# Interface variants of a minibinder against O-acetyl-ADP-ribose deacetylase 1

Target, O-acetyl-ADP-ribose deacetylase 1 from Pantoea vagans: MKKITVIQGDITKVSAEAIVNAANSSLLGGGGVDGAIHRAGGPVILAECQLIRNRQGGCKVGDAVITGAGNLPADYVIHTVGPRWSDGRHDEDALLKRAYQSCFKLVDYHGIKTVSFPNISTGIYGFPKERAATIALDVIKHCIAENRTLENVNLVCFDAENYDLYLKLLN

Starting minibinder, 78 residues: DTPEEDALAVRFEAFAMEQEDEEFKREYGQLVEIYDEGDEETKNRVQGVLVLLGLMLERGASDEEVLAQLRASVEELQ

The predicted pose of the binder on its target:
Amino acid sequence: MKKITVIQGDITKVSAEAIVNAANSSLLGGGGVDGAIHRAGGPVILAECQLIRNRQGGCKVGDAVITGAGNLPADYVIHTVGPRWSDGRHDEDALLKRAYQSCFKLVDYHGIKTVSFPNISTGIYGFPKERAATIALDVIKHCIAENRTLENVNLVCFDAENYDLYLKLLN
Amino acid sequence: DTPEEDALAVRFEAFAMEQEDEEFKREYGQLVEIYDEGDEETKNRVQGVLVLLGLMLERGASDEEVLAQLRASVEELQ
């Protein structure tokens, strides 16, 4: 039976076949979970990101790309780019939904059994946390229902607010 | 463009992920934003800056020297 597990902690310490990175479109790294993933995983992830930039210029908002995971306790990193929040009238909901869907397309393609997601767009990008969590869970539940190989999705929250929101919404 | 230049750019990017200095993080963030918003020519110019900064690190430049060049490069790109 497939399940959703909510964890408060450091995503770079959670073992999974794939770890999702909340990336920026350049794939050059950044702060927050993005920086933590690159620090913990080592430079091979950035080297693969460079090859992606050479090929396609980066990763568009709503899209995802996949790399190896370097020293992380995973086989893959799935880099996705969520929207920056403005006022909710610039397709932010649809773009966030698409970012999750793009991750699950790669999960499906690679036959991934366990995947860890950080919170996407709710840090400096400013997406309202409860709204983002609702969208995330709707997409995740739908994708889990359609997938045949996926066994577990970890929702790994750095902060207590996002953690508590997922627990509340899953009740 | 070449494997050697890509490796130098990655060396600088990895160095940037380790930096705690707030001015450095701000300038690197600006470089990222210039890349994100730029056309193909601008992206190529940013790549050249990453290569230059990586080469400086390989040649033993100090953190202060690297920050000074990063700042100057960001200013020139704007």

The target site combines a helical surface (H38, R39, L46, A47, Q50, R53, N54) with a loop spanning N24 to G29. Binder helix 1 lies mainly along the helical surface, helix 2 meets the loop, and helix 3 reaches target Q50. Below, residues belong to the binder unless labelled as the target's.

All structures and effects described here are predictions from a structural model and remain untested by experiment. Each mutant is compared with the parent sequence, meaning the best design at that point, and its changes are discarded unless stated otherwise.

## The target loop and the surroundings of target R53

With D6N, Y35W and Q47D, the complex is predicted to form about as readily. N6 still rests against target Q50 but lacks the hydrogen bond to target N54. W35 keeps target S26 and exchanges target L28 and R53 for G57, while D47 replaces a hydrogen bond to target Q50 with a salt bridge to target R53. Gains and losses may cancel.

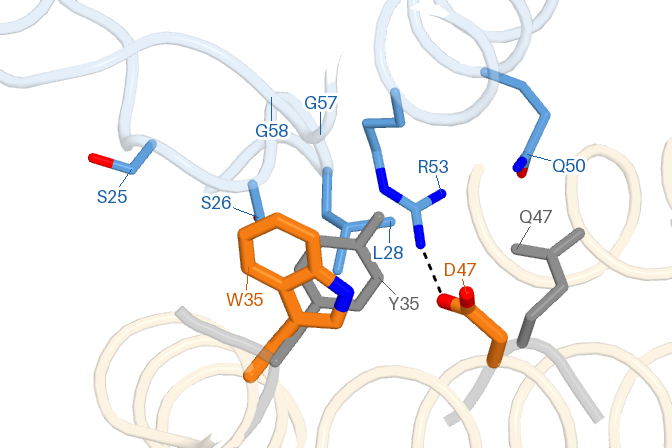
Y35W and Q47D near target S26, Q50, R53 and G57, with old side chains gray, new ones orange and target residues blue. Only one of the repeated predictions is pictured each time, with dashes for its possible hydrogen bonds; the text follows the consensus of the predictions, so the two can differ.

The E18D, Y35D, D36S mutant loses much of its predicted affinity. In the parent sequence, E18 lies against target R39, Y35 covers target S26, L28 and R53, and D36 hydrogen-bonds to the backbone of target S26. All three side chains become shorter and the binder has no reliable placement, so the loss cannot be assigned to one change.

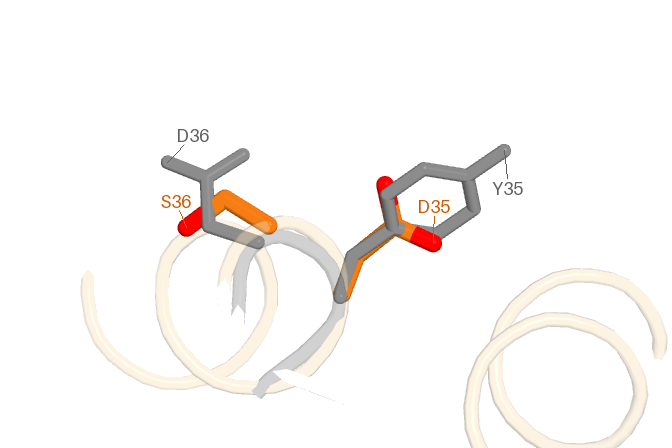
Y35D and D36S, with the old binder overlaid on the new pose and no target residue close enough to draw.

Relative to the parent sequence, D6K, E13I and Y35N greatly weaken the modelled association. No dependable binding geometry emerges. The changes remove the acidic partners of target N54 and R53 along with the ring against target L28, and the added lysine may be unwelcome near that arginine.

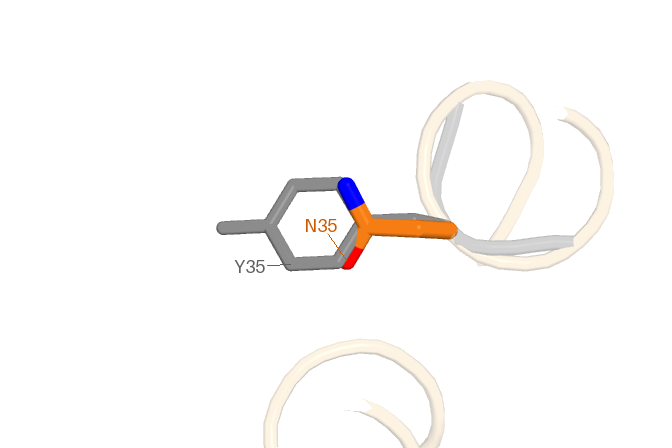
Y35N, with the old binder overlaid on the new pose and no target residue within drawing range.

In brief, the prediction for D6N, E13L and Y35W is probably worse. L13 preserves the glutamate's packing against target L28 and L46 but cannot form its salt bridge to target R53. W35 also leaves that arginine, and N6 loses the bond to target N54. Depriving target R53 of partners without a replacement is a plausible cost.

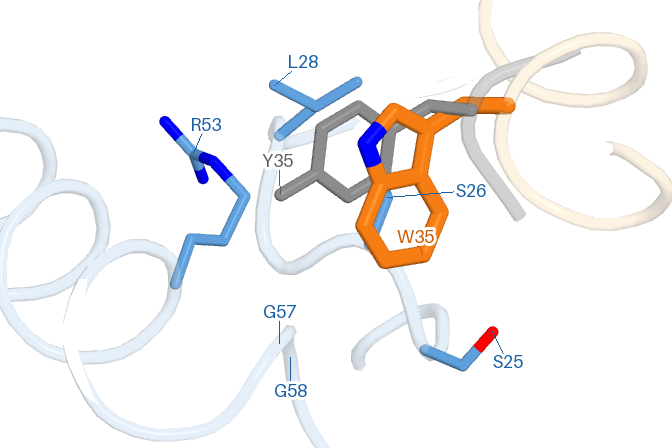
Y35W beside target S26, L28, R53 and G57.

Upon introducing A9I, Y35W and Q47D, the complex is expected to form more readily, and this mutant becomes the parent sequence. Where A9 only grazes target Q50, the larger isoleucine packs against it. D47 takes over the salt bridge to target R53 from E13, W35 lies against target S25, S26 and G57, and D36 pairs with target R84. Because Y35W and Q47D give no net gain alongside D6N, the difference may lie in I9, in retaining D6, or in both.

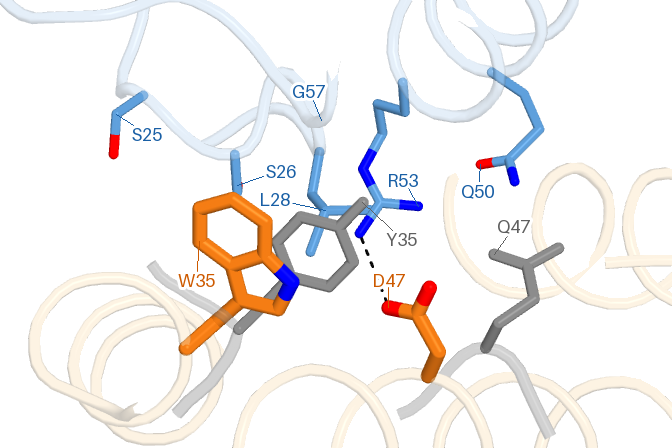
Y35W and Q47D among target S25, S26, Q50, R53 and G57.

The E13F, V32L, W35Y mutant suffers a large loss of computed affinity. In the parent sequence, E13 and V32 both touch target L28, and W35 sits along the same loop. The mutant cannot be placed with confidence. Since tyrosine at position 35 is accommodated in the starting design, crowding around target L28 by the other two changes is the likelier explanation.

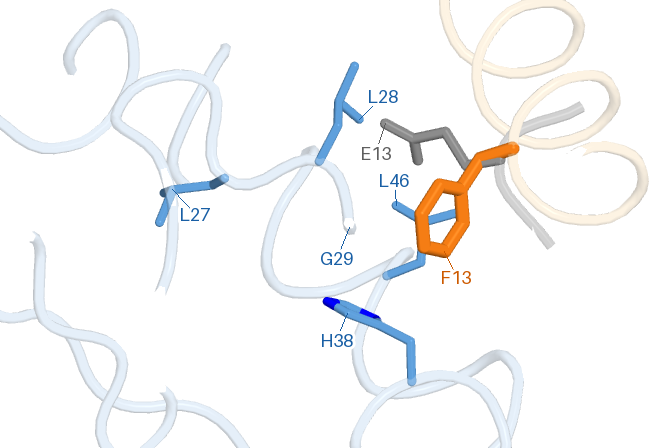
E13F near target L28, G29, H38 and L46.

## The binder's N terminus and helix 2

Compared with the parent sequence, D1S, D6N and E13L strengthen the predicted association, and all three are carried forward. D1 scarcely reaches target Q50 and N54, whereas S1 hydrogen-bonds to both. N6 keeps the aspartate's bonds to the same pair, and L13 keeps the contacts with target L28 and L46. With D47 now serving target R53, leucine can plausibly match this nonpolar patch without sacrificing a salt bridge, although no change is tested alone.

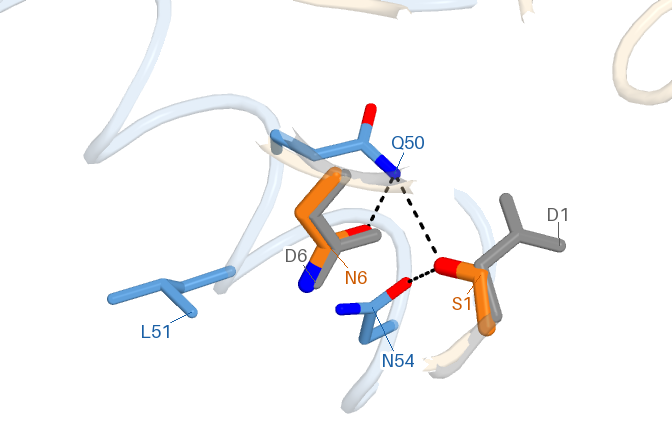
D1S and D6N beside target Q50, L51 and N54.

Put briefly, G29D is predicted to be slightly better, and it joins the parent sequence. Neither glycine nor aspartate at this helix 2 position makes a lasting contact with the target, so the contacts do not explain the gain.

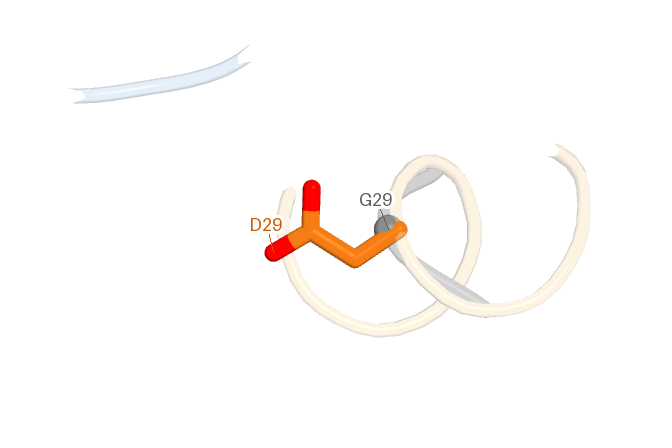
Binder change G29D, with no target residue near enough to draw.

With S1Q, V10S and W35Q, the modelled complex forms far less readily, and its geometry is uncertain. The changes remove the serine bonded to target Q50 and N54, the valine against target L46 and A47, and the tryptophan on the target loop. A polar serine at position 10 probably suits its nonpolar neighbours poorly, but its share of the loss is unresolved.

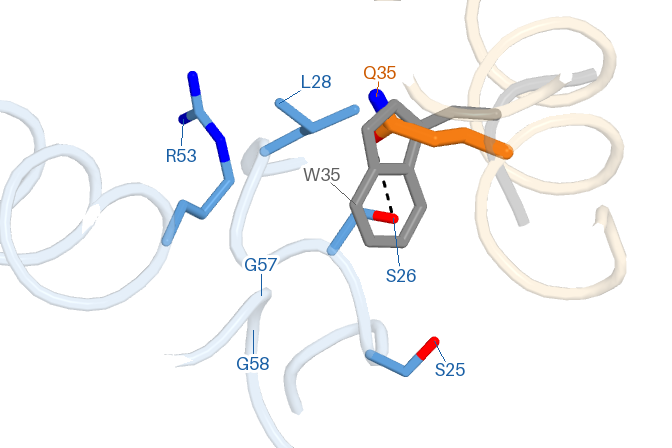
W35Q near target S25, S26 and G57.

## Contacts at target H38 and S26

The M17E mutant loses a great deal of predicted affinity. M17, on helix 1, rests against target G29 and H38 and makes a backbone hydrogen bond with target R39. Glutamate loses the target G29 contact but adds a salt bridge to target R39 and a hydrogen bond to the backbone of target G30. These bonds apparently fail to repay the cost of stripping water from a charged group.

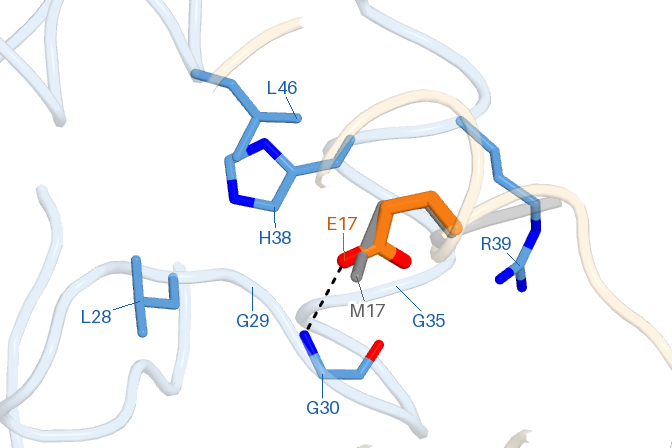
M17E among target G29, G30, H38 and R39.

Relative to the parent sequence, W35S leaves the computed association essentially unaltered, and W35 is retained. Packing against target S25, S26 and G57 gives way to a hydrogen bond with target S26. New contacts from V32 to target N24, E33 to target R84 and D36 to target S26 may compensate, suggesting that a large ring is dispensable here.

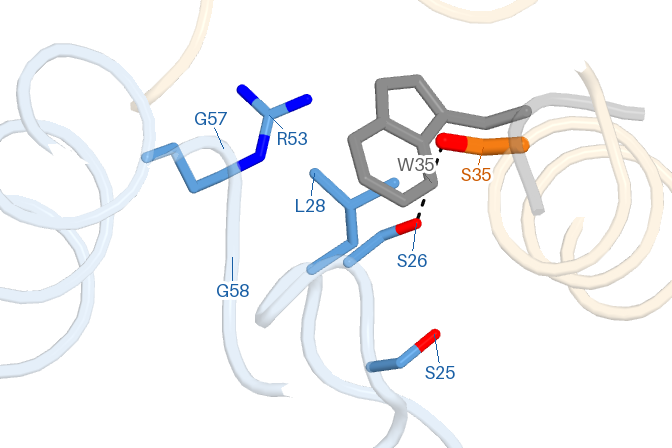
W35S beside target S25, S26 and G57.

## Along the target's helical surface

In short, I9N, V10F and D47Y are predicted to be far worse. The parent sequence sets I9 against target Q50, V10 against target L46 and A47, and D47 opposite target R53, whereas the mutant has no trustworthy docked arrangement. Lost nonpolar packing, excess bulk at position 10 and the missing salt bridge could each contribute.

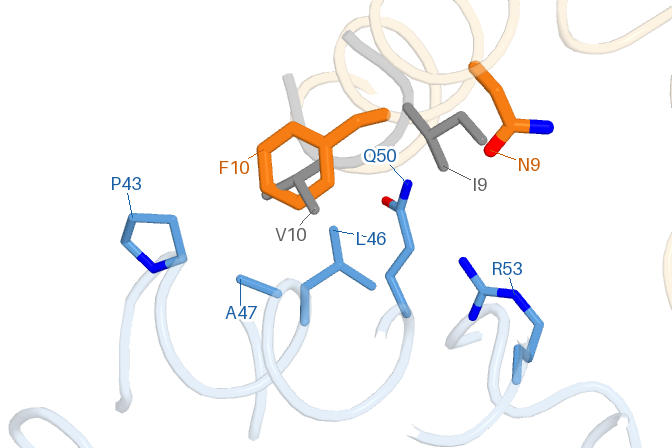
V10F and I9N near target P43, L46, A47 and Q50.

Upon introducing M17Q, E18Q and D47K, the complex is expected to form much less readily. Its structure is too uncertain for new contacts to be assigned. The changes make the side chain at target G29 and H38 polar, remove an acid beside target R39, and reverse the charge facing target R53, where repulsion is plausible.

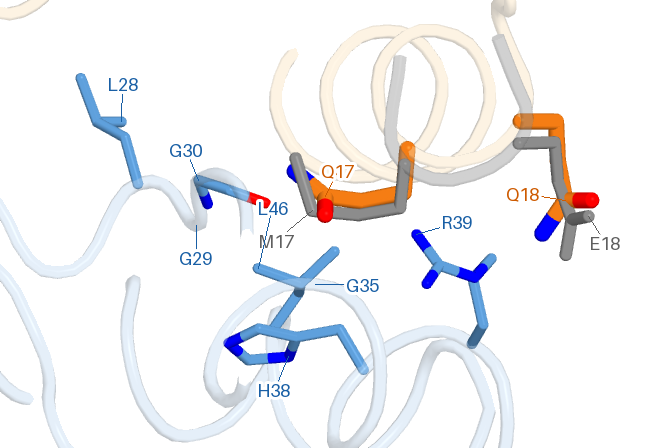
M17Q and E18Q near target G29, H38 and R39.

The S1Y mutant loses a little predicted affinity. Tyrosine makes only glancing contact with target Q50 and N54, both of which hydrogen-bond to serine. Its hydroxyl presumably lies too far from the backbone to do the same job.

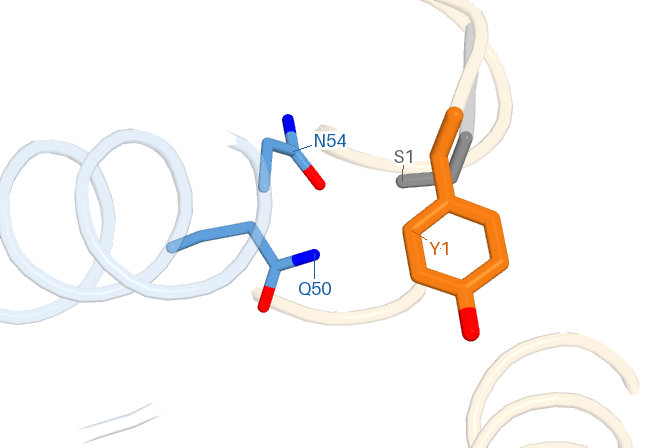
S1Y beside target Q50 and N54.

Against the parent sequence, M17Y sharply weakens the modelled association. Tyrosine keeps the methionine's contacts, adds packing against target L28 and L46, and hydrogen-bonds to the backbone of target L28 and G29. However, E18 loses target R39 and W35 loses target S25. The rigid ring may shift the binder where a flexible methionine fits without disturbance.

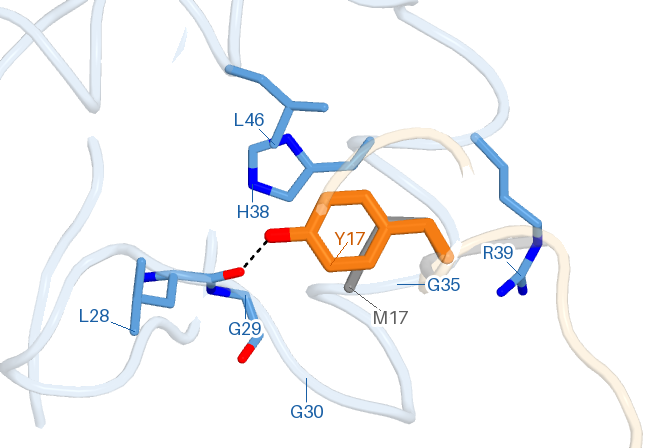
M17Y among target L28, G29, H38, R39 and L46.

Summed up, the prediction for N6Q is slightly worse. Glutamine touches target Q50 and N54 but loses the asparagine's hydrogen bonds to both, probably because the extra methylene moves the amide out of position.

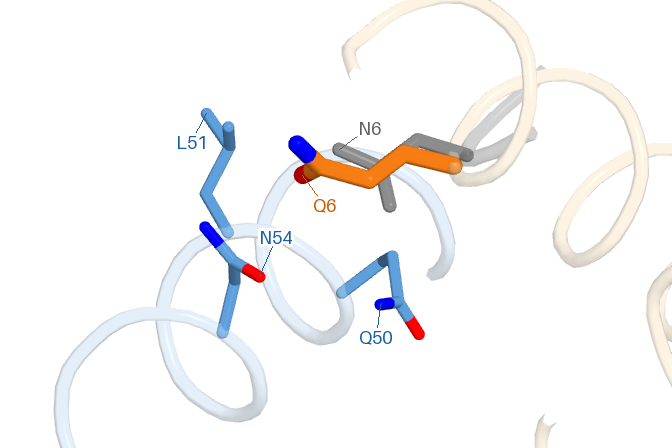
N6Q beside target Q50, L51 and N54.

## The interface as a whole

The best design is the G29D mutant, which also carries D1S, D6N, A9I, E13L, Y35W and Q47D. It is predicted to bind far better than the starting design, with a confidently modelled interface.

Final sequence: STPEENALIVRFLAFAMEQEDEEFKREYDQLVEIWDEGDEETKNRVDGVLVLLGLMLERGASDEEVLAQLRASVEELQ

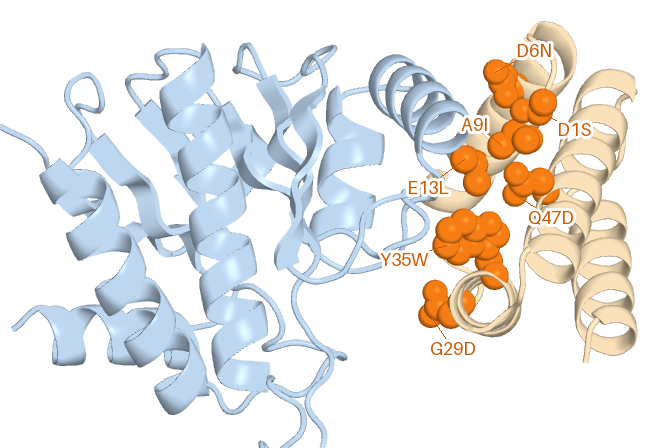
The final complex, with the target pale blue, the binder pale orange and side chains that differ from the start as orange spheres.

The predictions favor a nonpolar, non-aromatic face on helix 1: I9 against target Q50, V10 against target L46 and A47, L13 against target L28 and L46, and M17 against target G29 and H38. The evidence is clearest for methionine, since the other three are changed only in combination. Around this face, they favor short hydrogen-bonding side chains at positions 1 and 6 for target Q50 and N54, and an acidic partner for target R53, here D47.

In the final model, Y28, V32 and L50 also engage target L28, E18 rests against target R39, and E33 pairs with target R84. Position 35 accepts either tryptophan or serine. The predictions disfavor glutamate or tyrosine at position 17 despite their added contacts and, more mildly, longer side chains at positions 1 and 6. With less certainty, they also argue against polar or bulky residues at position 10, crowding around target L28, and leaving target R53 without a countercharge.